# An antibody Fv against the BLUF domain of a photoactivated adenylate cyclase

The surface covered by this antibody Fv was a stretch of largely hydrophobic β-strand, bordered by a helix bearing basic side chains and a loop bearing an acidic one. It belonged to the BLUF domain of photoactivated adenylate cyclase subunit alpha from Euglena gracilis. All structures and binding outcomes here were predictions, with no affinity measurements behind them.

Target sequence: LITLTYISQAAHPMSRLDLASIQRIAFARNESSNITGSLLYVSGLFVQTLEGPKGAVVSLYLKIRQDKRHKDVVAVFMAPIDERVYGSPLDMT

Starting design: VH: EVQLVQSGAEVKKPGSSVKVSCKASGGTLSGYYVSWVRQAPGQGLEWMGGIDVTRGTTNYAQKFQGRVTITADESTSTAYMELSSLRSEDTAVYYCARQKSFLLPYMGSWGQGTLVTVSS VL: NFMLTQPHSVSESPGKTVTISCTRSSGDIEVPDVYWYQQRPGSAPTTVIYRNDKRPSGVPDRFSGSIDSSSNSASLTISGLKTEDEADYYCQSPDFSRNAYVFGGGTKLTVL

Predicted structure:
């Protein structure tokens, strides 16, 4: 298991409907890939933590970097973990 | 397009301090991060630290913690690096470089370098 | 803590292709970004690759960057080698756990 946290800049201001759509799609994708985590959107920035098997987390992160809804995606923390912190595929805050 | 112009070469005695300046011309340092990188003769590049010019927050490499002080004056678009308790091994060319932020270390503009010679 | 290891020197003939390696001693090369700098003698460094494989405006497309996760390394590749490419080349990657940047030791490229 690993944890990975990234920060990115949203490509445009995200509406409540945009965030709800992101939440729904990301929840399903994370659940199917054995990934848990959180997503924070504040002041035009995304902050996301992903927890799961290393292969799955790194693969998802590389796909996330290509998403046109944000830019300047930077992984600021990555480490092995013994236990997950998040109990669901996506905790939105 | 932005040019970083550094202060001139300095000769210093061991135990003294040096302060190198880095001024933006044709652009600004506001909203940018400035890194300081040194290079001893015949050696590689070594990151010393940097400053978020607008916020005033700094990062220092552990090797220089306690000896280096990095500051900036946003109104004059000038960053400064001061290194204290100089030793002969601090003889190097000191470069400033402008980058978008600490997290995005794309050093797109570099100063011309400042030679600091520490000799008895 | 990690180190970035580069070969001390490489050489190749004009028109050929050279690859300069940058091997990370611990941790994962493919997640933190890698940056490449060129330094000609007597000059300040310039950035030739940022964020693993991106070229700044004005850098020729014969410069390319790549990541090899199996060897935990990054590479700078210069094709169609020119005499003006003779320089020192440095890789760099951030270490955000220490709020610092790590440079490789540098590689002297000789074009013969």
């Amino acid at each position: 298991l690993i944890t990975l946290t990234y920060i990115s800049q949203a490509a445009h201001p995200m509406s409540r409907l945009d965030l709800a759509s992101i939440q729904r799609i990301a929840f399903a994708r994370n659940e199917s890939s054995n990934i848990t985590g959180s997503l924070l959107y504040v002041s035009g920035l995304f902050v996301q933590t992903l927890e799961g098997p290393k292969g799955a987390v790194v693969s998802l992160y590389l796909k996330i970097r290509q998403d046109k809804r944000h830019k300047d995606v930077v992984a600021v923390f990555m480490a092995p973990i013994d236990e997950r912190v998040y109990g669901s595929p996506l905790d939105m805050t | 397009e932005v040019q970083l112009v550094q202060s001139g070469a300095e000769v210093k005695k061991p135990g003294s301090s040096v302060k190198v300046s880095c001024k933006a011309s044709g652009g600004t340092l506001s909203g940018y991060y400035v890194s300081w990188v040194r290079q001893a003769p015949g050696q590689g590049l070594e990151w010393m630290g940097g400053i978020d010019v607008t916020r005033g927050t700094t990062n220092y490499a552990q090797k220089f913690q306690g000896r280096v002080t990095i500051t900036a004056d946003e109104s004059t678009s000038t960053a400064y690096m001061e290194l204290s308790s100089l030793r002969s091994e601090d003889t190097a060319v000191y470069y400033c470089a402008r980058q978008k932020s600490f997290l995005l270390p794309y050093m797109g503009s570099w100063g011309q370098g400042t030679l600091v010679t520490v000799s008895s | 803590n990690f180190m970035l290891t580069q070969p001390h020197s490489v050489s190749e003939s004009p028109g050929k292709t050279v690859t300069i390696s940058c091997t990370r001693s611990s941790g994962d090369i493919e997640v933190p970004d890698v940056y490449w700098y060129q330094q000609r003698p007597g000059s300040a460094p310039t950035t030739v690759i940022y964020r693993n494989d991106k070229r700044p405006s004005g850098v020729p497309d014969r410069f390319s960057g790549s990541i090899d996760s199996s060897s935990n390394s990054a590479s700078l590749t210069i094709s169609g080698l020119k005499t003006e490419d003779e320089a020192d080349y440095y890789c760099q990657s951030p270490d955000f756990s220490r709020n610092a940047y790590v440079f490789g030791g540098g590689t002297k490229l000789t074009v013969l």

Binder residues carry the prefix H: (heavy chain) or L: (light chain), target residues carry none, and numbering is sequential along each chain. A script chose the edits, and each mutant was built on the running best and compared with it.

## 1. L:D28Y and L:F96Y

In the starting design, L:D28 in CDR-L1 formed a salt bridge with K54 on the helix, and L:F96 in CDR-L3 rested against V74 on the strand. Changing both to tyrosine was predicted to boost binding, and the mutant became the running best.

L:Y28 spread across I2, K54, M78, A79 and P80, while L:E30 took over the salt bridge. L:Y96 reached V76 as well as V74, and L:V31 traded V58 for A75. The gain probably came from covering more nonpolar surface while keeping K54 paired, though neither edit was tested alone.

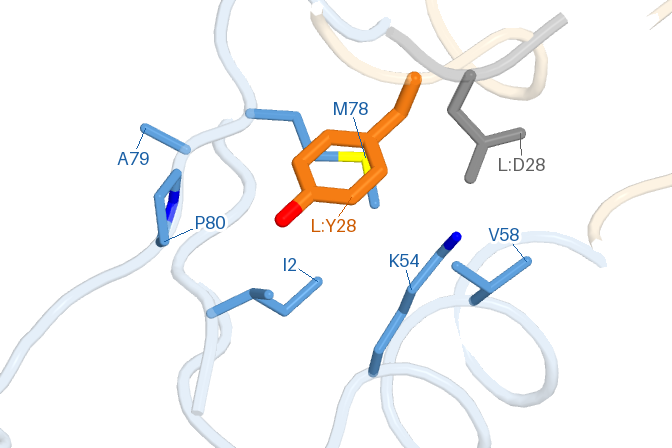
L:D28Y, with the old side chain in gray, the new one in orange, and target residues including I2, K54, M78 and P80 in blue. Only one of the repeated predictions is pictured each time, with dashes for its possible hydrogen bonds; the description keeps to bonds found in a majority of the models.

## 2. L:Y28Q, L:P32M and L:R51F

L:Y28 covered the patch around M78, and L:P32 only grazed A75. L:R51 in CDR-L2 hydrogen-bonded to the V73 backbone, despite lying near the like-charged R65. The mutant scored far below the running best and could not be placed reliably on the target. Losing both an aromatic contact and a hydrogen bond may have been responsible.

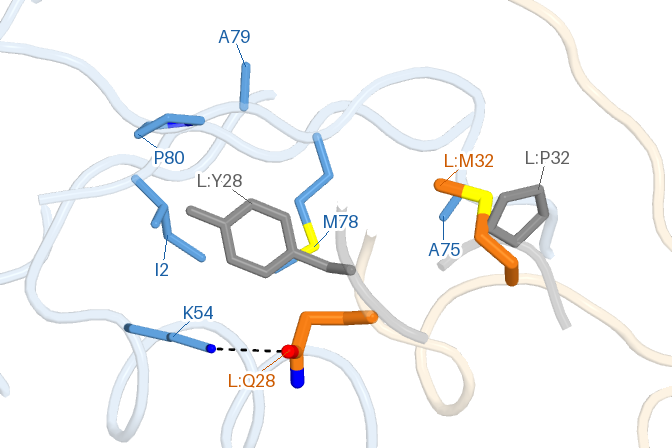
L:Y28Q and L:P32M with target residues including K54, A75 and M78.

## 3. H:L104Y and L:D33Q

H:L104 in CDR-H3 leaned on D72 and V74, while L:D33 in CDR-L1 formed a salt bridge with R65. Replacing them was predicted to diminish binding sharply, and no dependable pose emerged. Glutamine lacked the charge to complement R65, and tyrosine may have been too bulky for the leucine's place.

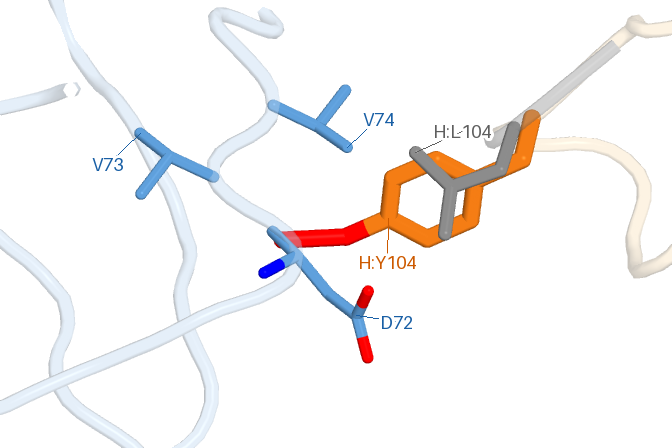
H:L104Y beside target residues D72, V73 and V74.

## 4. L:E30V and L:Y96W

L:E30 paired with K54, and L:Y96 lay over V74 and V76. This mutant came out behind in the prediction.

L:V30 touched V58 and M78, while L:W96 kept V76 and hydrogen-bonded to the A75 backbone. L:R51 exchanged its backbone hydrogen bond for a salt bridge with D72, and neither L:W96 nor H:L103 now covered V74. The new contacts apparently did not repay the losses at K54, V73 and V74.

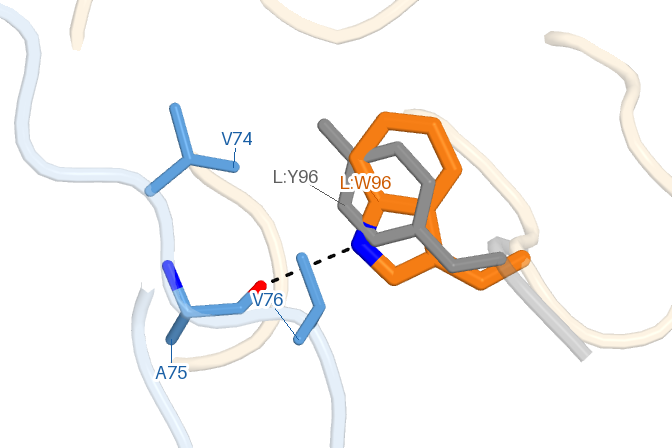
L:Y96W beside target residues V74, A75 and V76.

## 5. L:D33W and L:Y96E

These edits replaced L:D33, the partner of R65, and L:Y96, the ring over V74 and V76. The result scored far below the running best, with its position on the target uncertain. A plausible reading was a double mismatch, with an acid removed from beside an arginine and another introduced beside valines, where burying a charge is costly.

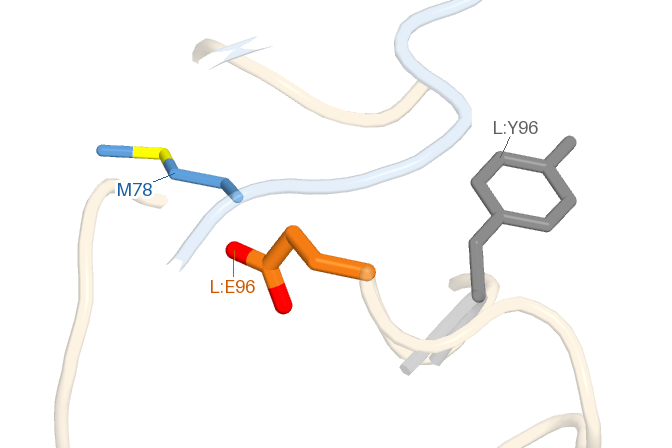
L:Y96E with target residue M78, the old binder overlaid on the new pose.

## 6. L:E30S, L:D33W and L:R51F

L:E30 and L:D33 formed salt bridges with K54 and R65, respectively, and L:R51 bonded to the V73 backbone. Together, the edits were predicted to diminish binding greatly. No trustworthy interface remained, perhaps because the polar links that aligned the light chain had been removed at once.

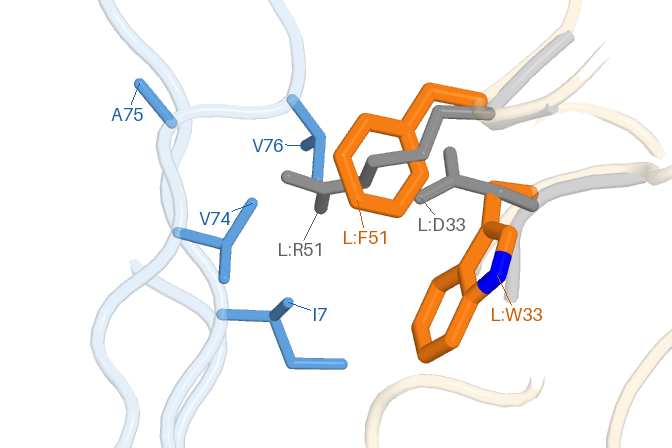
L:R51F and L:D33W with target residues I7, V74, A75 and V76, the old binder overlaid on the new pose.

## 7. H:L103Y and L:V31D

Both original side chains lay against the strand, H:L103 at V74 and L:V31 at A75 and M78. The mutant came out far behind in the prediction and had no settled pose. Aspartate probably suited the valine's nonpolar surroundings poorly, although crowding by the tyrosine could also have contributed.

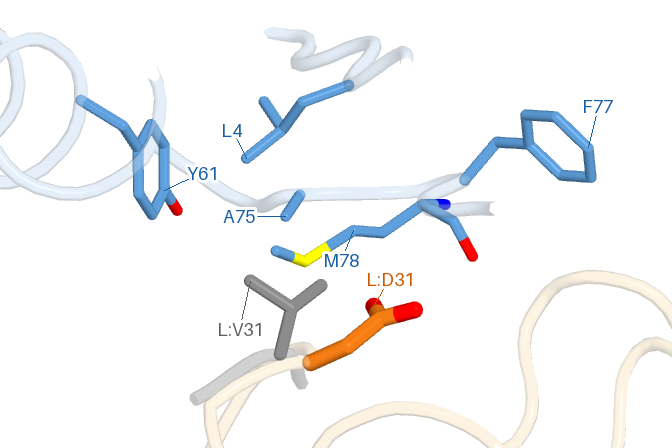
L:V31D with target residues L4, Y61, A75, F77 and M78.

## 8. L:E30Q and L:R51N

Neutral amides replaced L:E30, which paired with K54, and L:R51, which bonded to V73 near R65. This combination scored below the running best.

L:Q30 only brushed K54 and V58, L:N51 scarcely reached R65, and H:K100 lost its salt bridge with D72. Any relief of repulsion between the arginines seemed to be outweighed by the lost polar links.

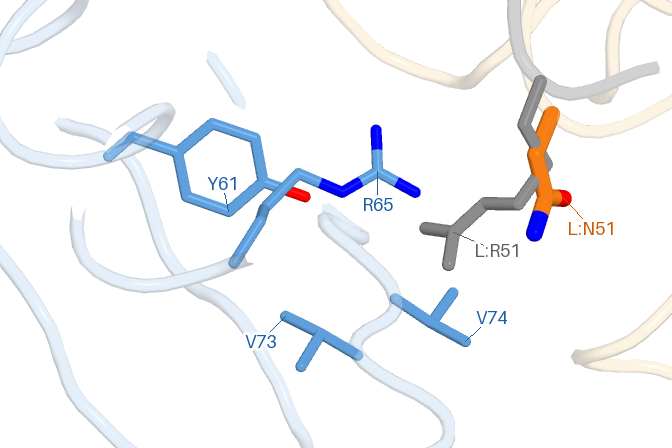
L:R51N with target residues Y61, R65, V73 and V74.

## 9. L:Y28V and L:R51V

Valine replaced both L:Y28, on the patch around M78, and L:R51, at the V73 backbone. The prediction put this mutant far behind, without a reliable binding mode. Short, branched valine presumably supplied neither the ring's broad face nor the arginine's reach and hydrogen bonding.

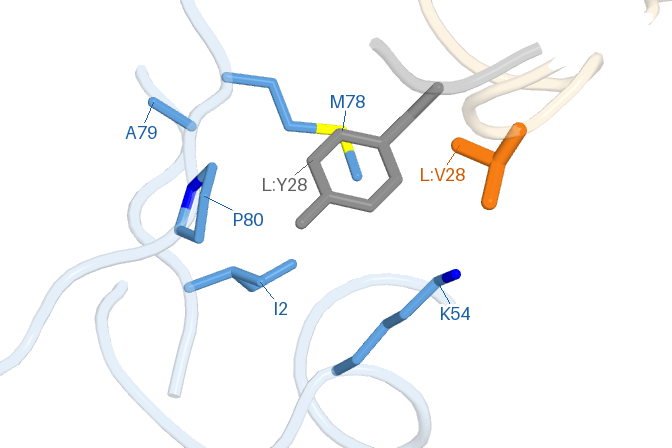
L:Y28V with target residues I2, K54, M78, A79 and P80.

## 10. L:Y28D and L:V31M

L:Y28, lying across K54, M78 and their neighbors, reverted to aspartate, while L:V31, against A75 and M78, became methionine. The pair was predicted to diminish binding severely and left the pose unresolved. Aspartate had been compatible with a defined interface in the starting design, so a poorly fitting methionine may have compounded the loss of the ring.

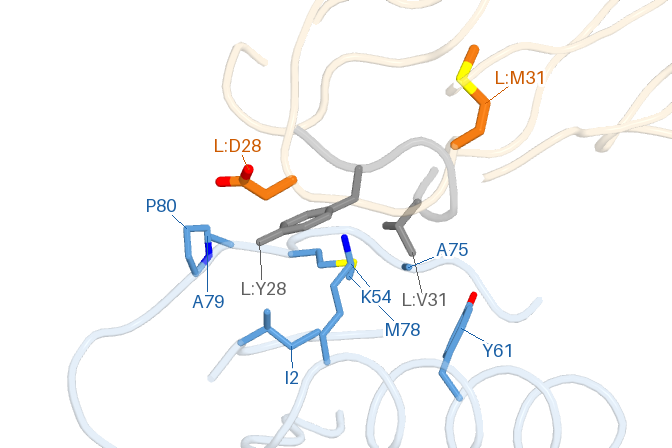
L:Y28D and L:V31M with target residues including K54, Y61, A75 and M78.

## 11. H:K100Y and H:L104R

In CDR-H3, H:K100 formed a salt bridge with D72, and H:L104 touched D72 and V74. The mutant scored far below the running best and yielded no credible placement. Although the loop kept its net charge, the relocated positive group apparently could not stand in for the lysine's pairing and the leucine's packing.

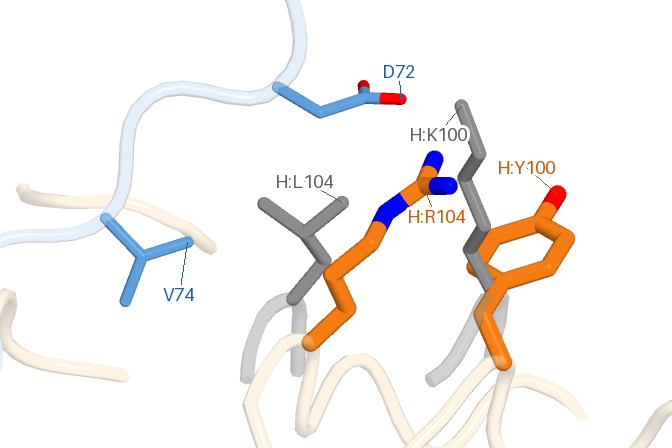
H:L104R and H:K100Y with target residues D72 and V74.

## 12. L:P32F and L:S97P

L:P32 made only glancing contact with A75, and L:S97 in CDR-L3 had no lasting contact with the target. This mutant came out ahead in the prediction, and both edits were carried forward.

L:F32 lay along A75, V76, F77 and M78, and L:P97 met F77. L:V31 gained target residue L4 but left A75, while L:Y28 gave up A79 and P80. The likely benefit was fuller coverage of the hydrophobic strand, possibly helped by proline stiffening CDR-L3, but the two contributions could not be separated.

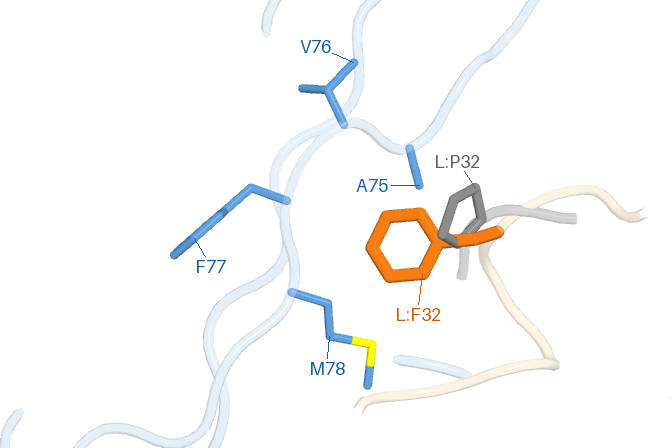
L:P32F beside target residues A75, V76, F77 and M78.

## 13. L:F32M, L:Y96M and L:P97Y

In the new running best, L:F32 spanned A75 to M78, L:Y96 spanned V74 to V76, and L:P97 touched F77. Changing all three was predicted to diminish binding by a wide margin.

L:M32 retained only F77 and M78, and L:M96 only V76. L:Y97 touched F77 and hydrogen-bonded to the M78 backbone, but the bridge between L:E30 and K54 was lost. Flexible methionines seemed to cover the strand less well than flat rings.

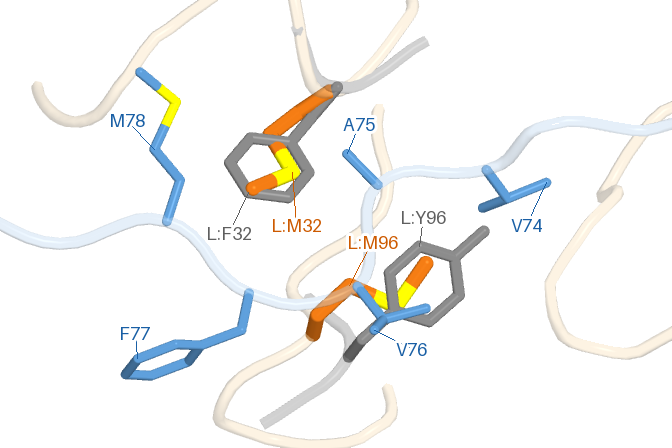
L:F32M and L:Y96M with target residues V74 through M78.

## 14. L:N99S and L:A100S

Neither L:N99 nor L:A100 in CDR-L3 touched the target consistently. The mutant scored about level with the running best and was not kept. The serines also stayed off the target, which probably explained the lack of effect, although L:Y28 regained P80.

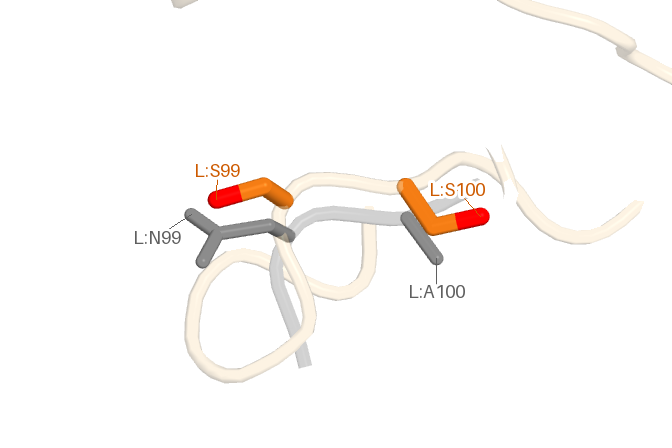
L:N99S and L:A100S, with no target residue near enough to draw.

## 15. L:R51D and L:P97I

The charge was reversed at L:R51, which bonded to V73 near R65, and isoleucine replaced L:P97 against F77. In the prediction, the mutant came out behind.

Aspartate might have been expected to attract R65, but L:D51 found no steady partner, and L:I97 merely grazed F77. The acid was perhaps too short to reach the target, and losing the proline may have added to the cost.

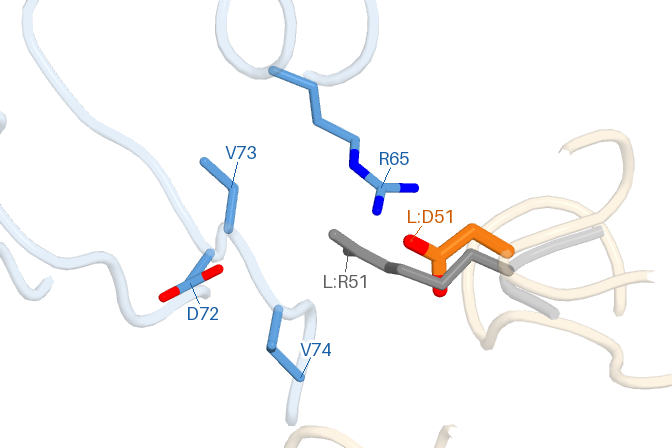
L:R51D with target residues R65, D72, V73 and V74.

## 16. H:L104S, L:Y96F and L:A100S

H:L104 rested on D72 and V74, L:Y96 covered V74 to V76, and L:A100 had no regular target contact. The mutant scored below the running best.

H:S104 and L:S100 did not engage the target, L:F96 kept both valines but lost A75, and L:E30 left its salt bridge and packed against V58. Since L:A100S had appeared harmless in mutant 14, reduced packing from the other edits was the likelier cause.

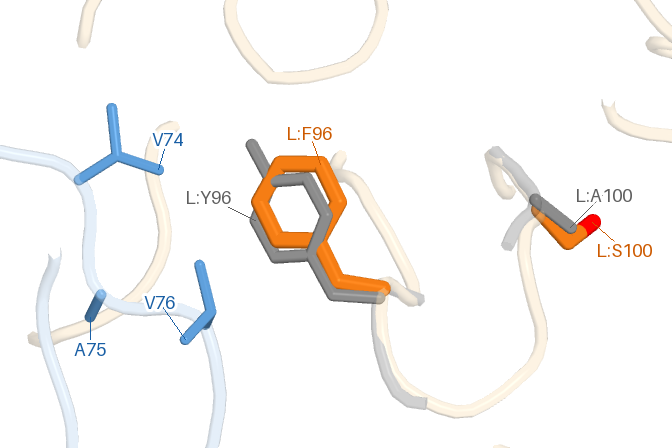
L:Y96F and L:A100S with target residues V74, A75 and V76.

## 17. H:S101N, H:G108Q and L:N99S

H:S101 and H:G108 in CDR-H3, like L:N99 in CDR-L3, had no persistent contact with the target. These edits were predicted to boost binding, and all were kept.

None of the new side chains engaged the target steadily, so contacts did not explain the gain. L:N99S had been part of the neutral mutant 14, which hinted at a heavy-chain effect, perhaps on the shape of CDR-H3.

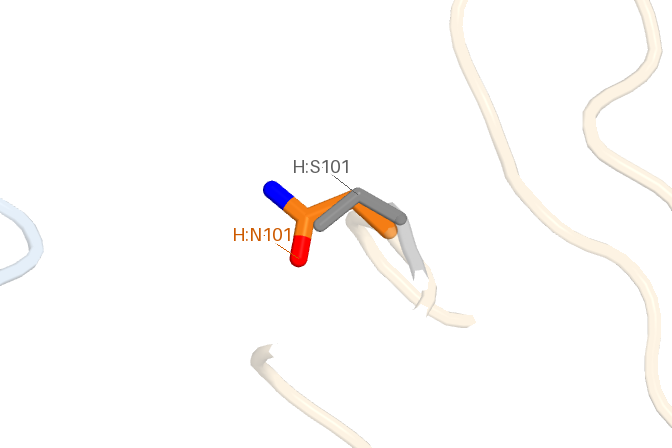
H:S101N, with no target residue near enough to draw.

## What the predictions favored

Mutant 17 was the overall best and scored far above the starting design, with a confidently predicted interface. It carried H:S101N, H:G108Q, L:D28Y, L:P32F, L:F96Y, L:S97P and L:N99S.

Final design: VH: EVQLVQSGAEVKKPGSSVKVSCKASGGTLSGYYVSWVRQAPGQGLEWMGGIDVTRGTTNYAQKFQGRVTITADESTSTAYMELSSLRSEDTAVYYCARQKNFLLPYMQSWGQGTLVTVSS VL: NFMLTQPHSVSESPGKTVTISCTRSSGYIEVFDVYWYQQRPGSAPTTVIYRNDKRPSGVPDRFSGSIDSSSNSASLTISGLKTEDEADYYCQSPDYPRSAYVFGGGTKLTVL

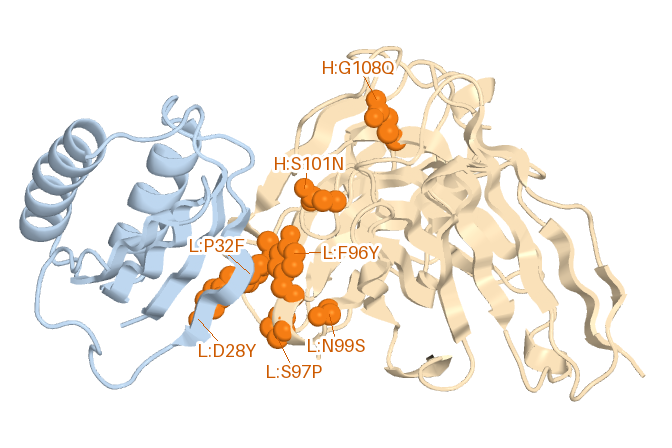
The final complex, with the target in pale blue, the binder in pale orange, and side chains that differ from the start as orange spheres.

The predictions favored aromatic rings along the target's hydrophobic strand: L:Y28 at M78 and nearby K54, L:F32 over A75 to M78, and L:Y96 over V74 to V76. Aliphatic side chains completed the cover, with compact L:V31 against target residues L4, V58 and M78, and H:L103 and H:L104 against V74. L:P97 was retained, although its contact with F77 was not evident in the final interface.

Around this core, the favored designs paired H:K100 with D72, L:E30 with K54 and L:D33 with R65. They also kept the long hydrogen-bond donor L:R51 at the V73 backbone. Despite its like-charged neighbor, every mutant that replaced it came out behind.

Because edits always came in groups, the lessons for single positions remained inferences. The predictions argued against placing acids on the nonpolar strand, exchanging its covering rings for smaller or more flexible side chains, and giving up the surrounding salt bridges for extra packing.